User: The target is the redox-sensing transcriptional repressor from Clostridium sp. KNHs216.

Target sequence: MEEINPVPGPKAVRQSRKTDAVVLVGVGKLGKALMSYAGYSVYDLDILAGFDVDPRIIKKGAYGKPVYPVGRLNEICRRLDAKIGVITTPGSCAQPVCDALVKAGIVAVWNYSSVRLKAPPQVMVHHEDMTGSLRRLAEYASKH

Starting minibinder: SDEEKKIVEDLKKNRPRIFEKMYHLISIFAAGLGLSKEELKSKFDSLEDSARRLVNAMIDYYFEQQ

This is the structural model for those sequences.
């Protein structure tokens, strides 16, 4: 997935901008974990809002961030000028969610689901492999 | 165990950024995805011995802190 990004200060080395506005779809256990401070620090993401279908989660929000109904995805993404979408839905929902994010103007998708996604060529899709990341860290640290 | 504690102490002292990243990933599996200690360890059974011992030590450490 992403290179280990050292934190020499508040600046992101890969970009001249600070963090881009990020939205997350699927505020379940994994989605909540990523919306928390700990999830933010590993991936240098600033997740500003979540989307879900469960009215209880929408009413409550998560970790001080609002959660909107999925039906408002286009409106909210445009309002936030969101460029990055994180998918933490079940695999069966992931492709329709990706399609909806692309229609809403998202240009980069971080896919935490178990399925491969198809998107137009102008949209970057990154597949996150947390198991692989932990394996690589362990292999590196055990040898060095 | 005493061996595992030394593994974690060494990593935390000498490689603190790697320690933090491993701890955070483990927390996502455990708290976020709800995996038990045993379920999480089983994901890494195929690692070579030194890497597997390090991951297992970090998993044990995480759950002891809970």
């Amino acid at each position: 997935m992403e290179e280990i990004n050292p934190v020499p200060g508040p600046k992101a080395v890969r970009q001249s901008r600070k963090t881009d506005a990020v939205v997350l779809v699927g505020v379940g256990k994994l989605g909540k974990a990523l919306m928390s401070y700990a999830g933010y620090s590993v991936y240098d993401l600033d997740i500003l809002a979540g989307f879900d279908v469960d009215p209880r989660i929408i009413k409550k929000g998560a970790y001080g961030k609002p959660v909107y109904p999925v039906g408002r995805l286009n409106e909210i993404c445009r309002r936030l000028d969101a460029k990055i979408g994180v998918i933490t839905t079940p695999g069966s929902c992931a492709q329709p969610v990706c399609d909806a994010l692309v229609k809403a103007g998202i240009v980069a998708v971080w896919n935490y689901s178990s399925v491969r996604l198809k998107a137009p060529p102008q949209v970057m899709v990154h597949h996150e492999d947390m198991t692989g990341s932990l394996r690589r860290l362990a292999e590196y640290a055990s040898k060095h | 165990s005493d061996e595992e504690k030394k593994i974690v102490e060494d990593l935390k002292k000498n490689r603190p950024r790697i320690f933090e990243k491993m701890y955070h990933l483990i927390s996502i599996f455990a708290a976020g995805l709800g995996l038990s200690k045993e379920e999480l360890k089983s994901k890494f059974d195929s690692l070579e011995d030194s890497a597997r011992r390090l991951v297992n030590a970090m998993i044990d450490y995480y759950f002891e802190q809970q």

Advisor: All structures and effects here are computational predictions, judged at the binding interface rather than measured.

User: What do I28T and L33M do? Both original residues touch target L30, and I28 also meets M130.

Advisor: The modelled interface deteriorates. Both lose target L30, and M33 only grazes M130, suggesting that this hydrophobic patch needs covering.

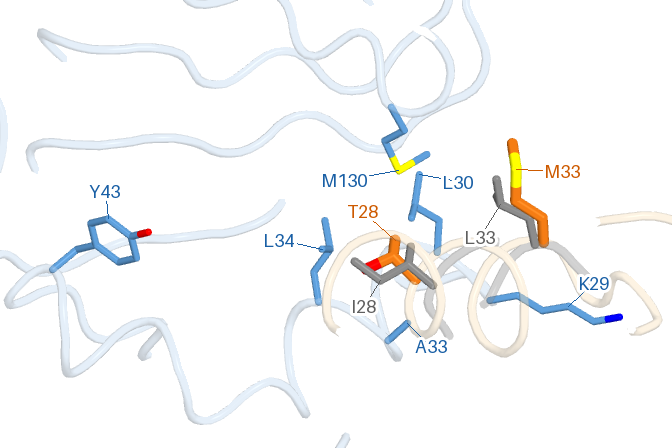
I28T and L33M near target L30 and M130, with old side chains gray, new ones orange and target residues blue. Each close-up shows one of several predicted models, with close polar atoms joined by dashes; the text counts only contacts that most of the models share.

User: And H24S with F29Y? H24 has no stable contact, while F29 rests on target M130 and T131.

Advisor: This design also fares worse. Y29 adds a hydrogen bond to target T131, but contacts lost at binder L25, S50 and L54 may outweigh it.

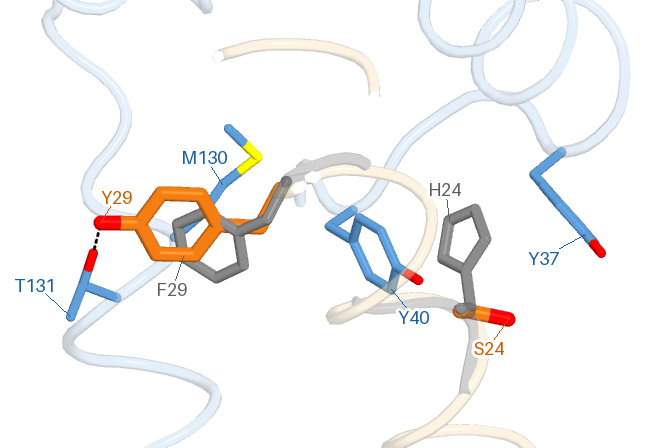
F29Y and H24S near target Y37 and T131, with the old binder overlaid on the new pose.

User: What about R15D and I26L? R15 hydrogen-bonds to target H144's backbone, and I26 grazes L134.

Advisor: Little changes. D15 loses contact, perhaps offset by L26 settling against target L134.

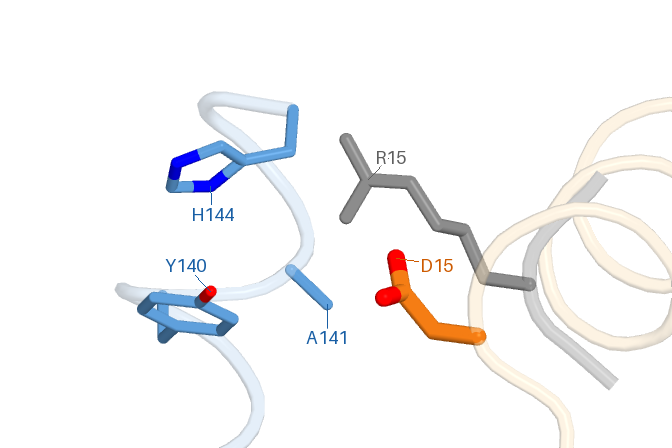
R15D near target A141 and H144.

User: L11F and H24R? L11 brushes target A141, and H24 lacks a partner.

Advisor: The interface holds level. F11 leans on target A141, but binder I18 and L54 lose contacts, possibly cancelling the gain.

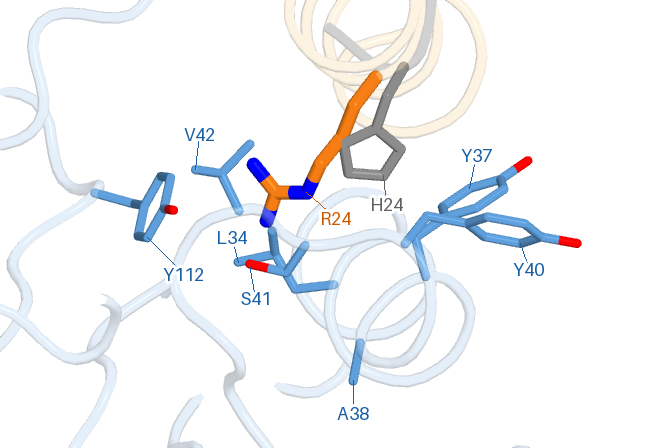
H24R near target Y37 and Y40.

User: How about R15Q and S27H? R15 contacts target H144, while S27 touches nothing consistently.

Advisor: The modelled interface improves, making this the baseline. Q15 hydrogen-bonds to target A141's backbone and H27 to target S36. The longer histidine probably adds a polar anchor, though either mutation could be responsible.

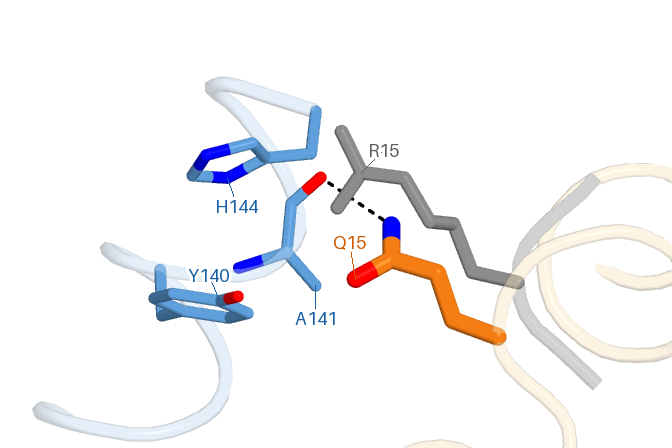
R15Q beside target A141 and H144.

User: G32I and L54S? G32 skims target K29, L30 and A33, and L54 sits against A138, A141 and S142.

Advisor: Together they worsen the interface. I32 meets target K29 and A33, but S54 scarcely reaches its neighbours. Lost hydrophobic packing or crowding at binder position 32 could explain it.

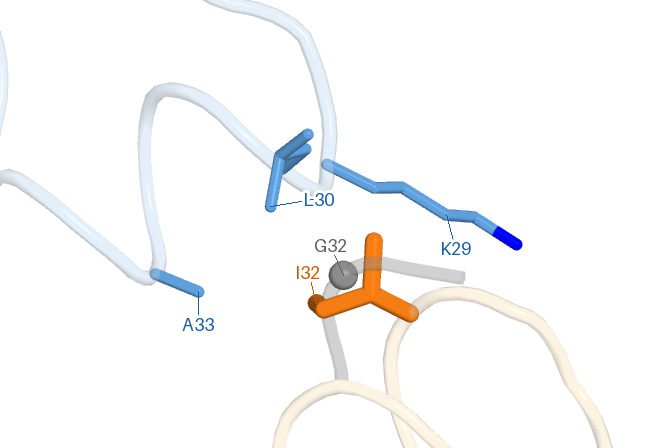
G32I near target K29, L30 and A33.

User: What of H24F and L25Q? H24 now lies against target Y37 and Y40, and L25 against M130, S133 and L134.

Advisor: The interface improves, and both join the baseline. F24 nestles among target L34, Y37 and Y43, while Q25 keeps only L134. Phenylalanine plausibly suits this largely aromatic patch, but its effect is not isolated.

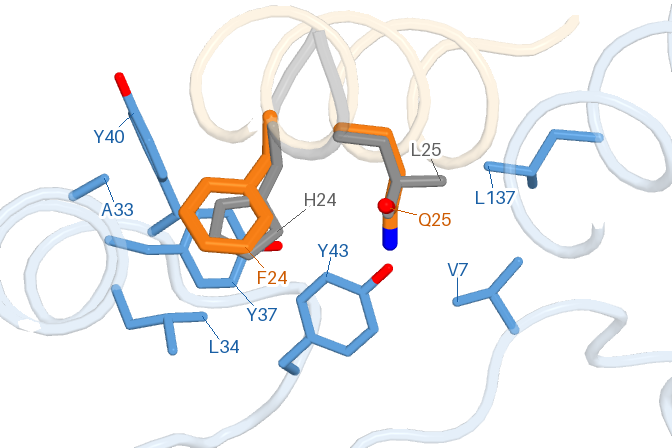
L25Q and H24F near target L34, Y37 and Y43.

User: R17D and S46L? R17 grazes target V42, and S46 hydrogen-bonds to R135.

Advisor: The result is much the same. L46 gives up that bond, suggesting it is dispensable or offset by new packing at binder I26 and L54.

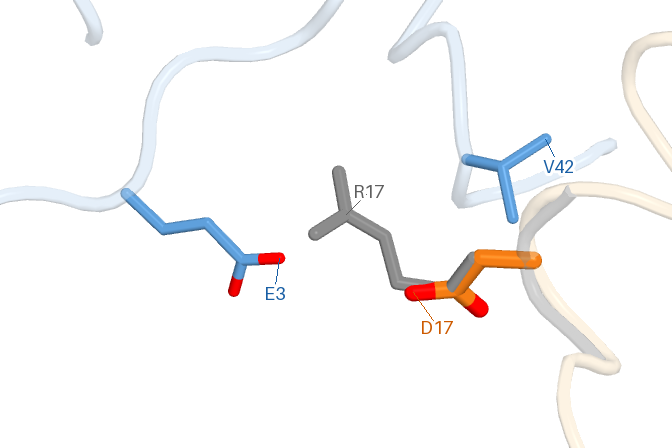
R17D near target E3 and V42.

User: And H27T with L33M? H27 touches target A33 and bonds to S36, while L33 meets M130.

Advisor: The modelled interface deteriorates sharply. M33 retains target M130, but T27 loses both partners, probably being too short. Methionine may share the blame, since the earlier design containing it also suffers.

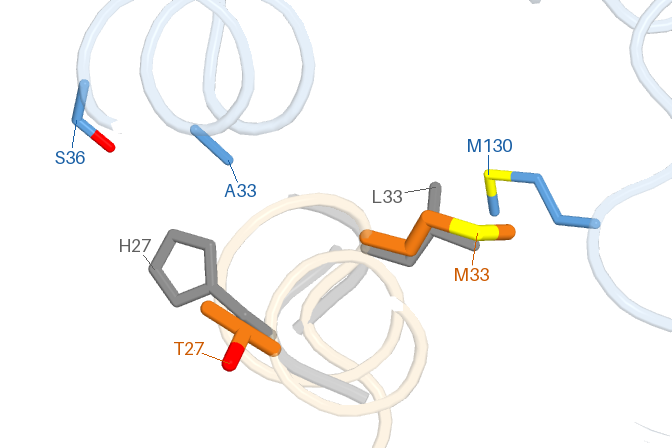
H27T and L33M near target A33, S36 and M130.

User: What do I28L and L54I do? I28 contacts target L34 and M130, and L54 contacts A141 and S142.

Advisor: They improve the interface and become the baseline. L28 additionally reaches target L30, A33 and Y112, while I54 keeps the same partners. Leucine branches farther from the backbone, which may fit this pocket better.

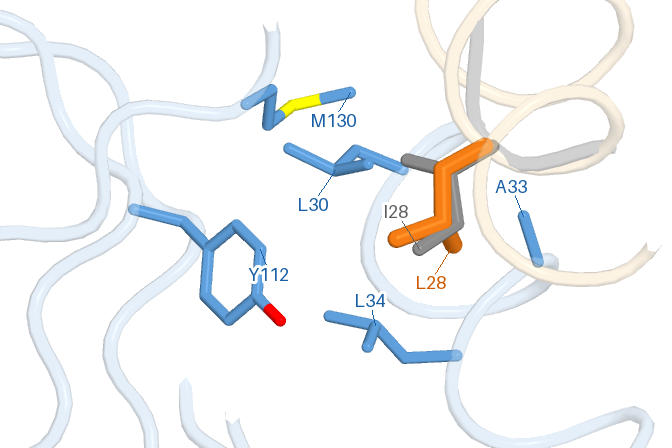
I28L among target L30, A33, L34, Y112 and M130.

User: I26V and V55I? Both original residues rest on target L134.

Advisor: There is no clear change. V26 withdraws a little while I55 adds target A138, plausibly an even trade.

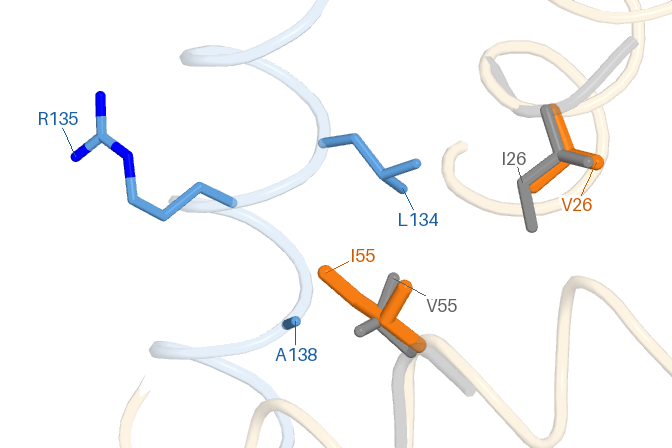
V55I and I26V near target L134 and A138.

User: F29L and R53K? F29 covers target M130, T131 and L134, and R53 has no regular partner.

Advisor: This design matches the baseline. L29 keeps target M130 and T131, so the ring appears unnecessary.

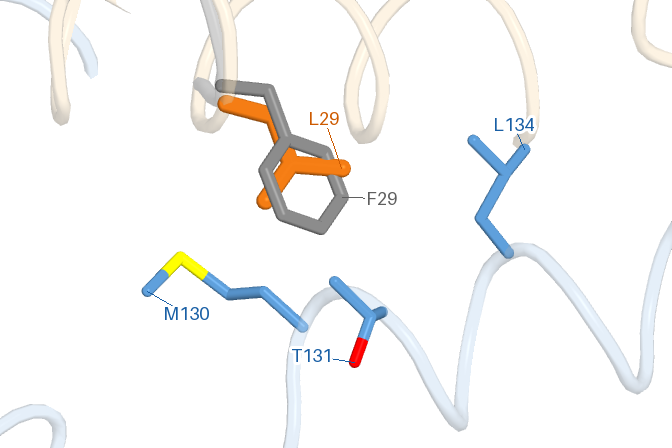
F29L beside target M130, T131 and L134.

User: How about Q15I and I18K? Q15 contacts target A141 and H144, and I18 contacts L137 and Y140.

Advisor: The interface stays comparable. I15 loses the backbone bond but lies against target Y140 and A141. K18 keeps both partners, presumably through its hydrocarbon stem.

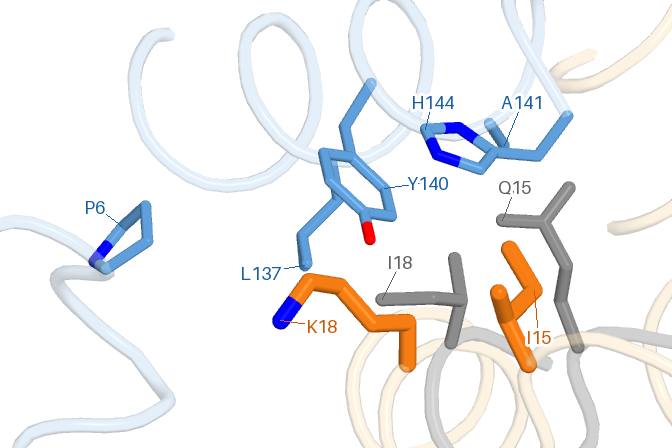
Q15I and I18K near target L137, Y140 and A141.

User: F44W and S50N? F44 sits on target T131, L134 and R135, and S50 brushes S142.

Advisor: The outcome is neutral. W44 has the same partners, and N50 bonds to target S142's backbone. The larger ring seems to add little.

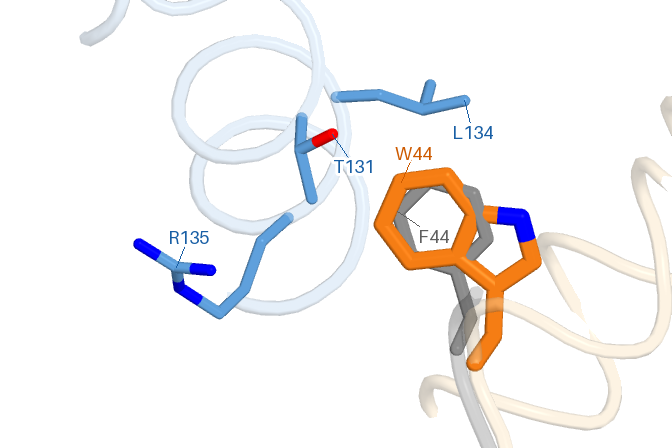
F44W against target T131, L134 and R135.

User: What about L28Y and L33Q? L28 fills the pocket around target L30 and Y112, and L33 touches M130.

Advisor: A large deterioration follows. Y28 loses target A33 and L34, Q33 disengages, and binder F24 and H27 shed contacts. Tyrosine may be too bulky, and glutamine too polar.

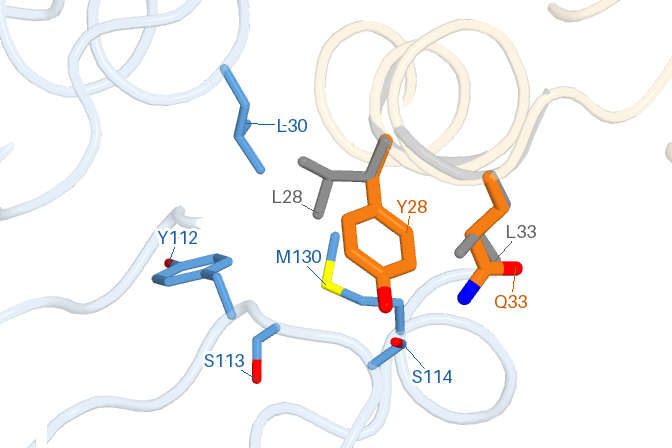
L28Y and L33Q near target L30, Y112 and M130, with the old binder overlaid on the new pose.

User: Q15M and F24N? Q15 meets target A141 and H144, and F24 meets L34, Y37 and Y43.

Advisor: The modelled interface deteriorates. M15 keeps its neighbours without the hydrogen bond, while N24 merely grazes target G39. Lost aromatic packing is the likelier cause.

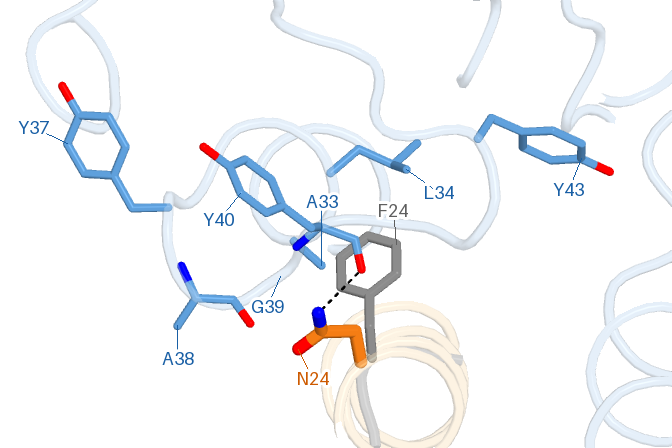
F24N near target Y37, G39 and Y43.

User: L11V and E20M? The originals lightly touch target A141 and V42, respectively.

Advisor: They make little difference. V11 loses contact and M20 only skims target Y37 and V42, so both positions look peripheral.

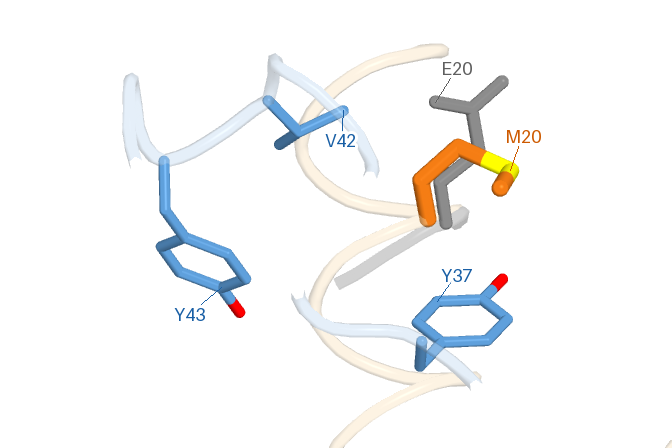
E20M near target Y37 and V42.

User: And M22F with G32A? M22 lies on target L134, L137 and A138, and G32 skims K29, L30 and A33.

Advisor: The interface becomes far worse. F22 keeps the same partners and A32 presses on target K29 and L30, but binder H27 loses its bond to target S36. Extra bulk at either position may displace the helix.

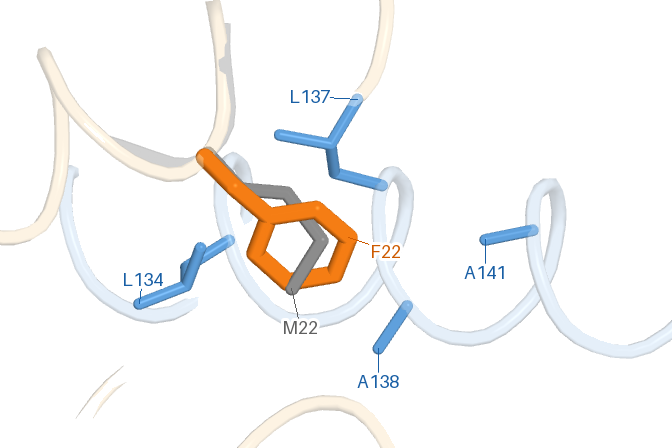
M22F against target L134, L137 and A138.

User: Q15K and F24H? Q15 touches target A141 and H144, and F24 touches L34, Y37 and Y43.

Advisor: The interface is essentially unchanged. K15 retains target H144, while H24 rests on target Y37 and hydrogen-bonds to Y40. Histidine apparently substitutes for phenylalanine, which cautions against crediting H24F alone for the earlier gain.

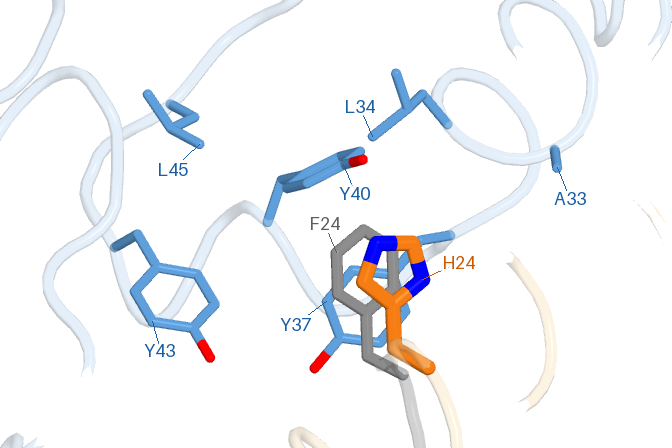
F24H near target Y37 and Y40.

User: Which design is best overall, and what does this target want?

Advisor: The best carries R15Q, H24F, L25Q, S27H, I28L and L54I. Its interface is confidently predicted and far better than the starting one.

Final sequence: SDEEKKIVEDLKKNQPRIFEKMYFQIHLFAAGLGLSKEELKSKFDSLEDSARRIVNAMIDYYFEQQ

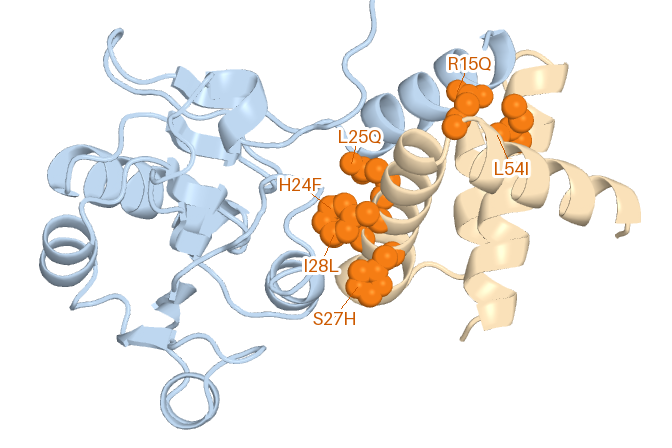
The final complex, with the target pale blue, the binder pale orange and mutated side chains as orange spheres.

The predictions favor a largely hydrophobic face on the binder's second helix. Leucine suits position 28, in the pocket formed by target L30, A33, L34, Y112 and M130. Position 24 prefers a ring, phenylalanine or histidine, against target Y37, and histidine at 27 supplies a hydrogen bond to target S36.

Nonpolar side chains at binder 22, 29, 33, 44 and 54 cover the target helix from M130 to S142, with leucine tolerated at 29 and tryptophan at 44. Binder position 15 accepts varied chemistry.

Because the mutations come in pairs, the warnings are tentative. The predictions disfavor threonine or tyrosine at binder 28, small polar residues at 24, 27 or 54, replacing L33 with methionine or glutamine, and enlarging G32 or M22.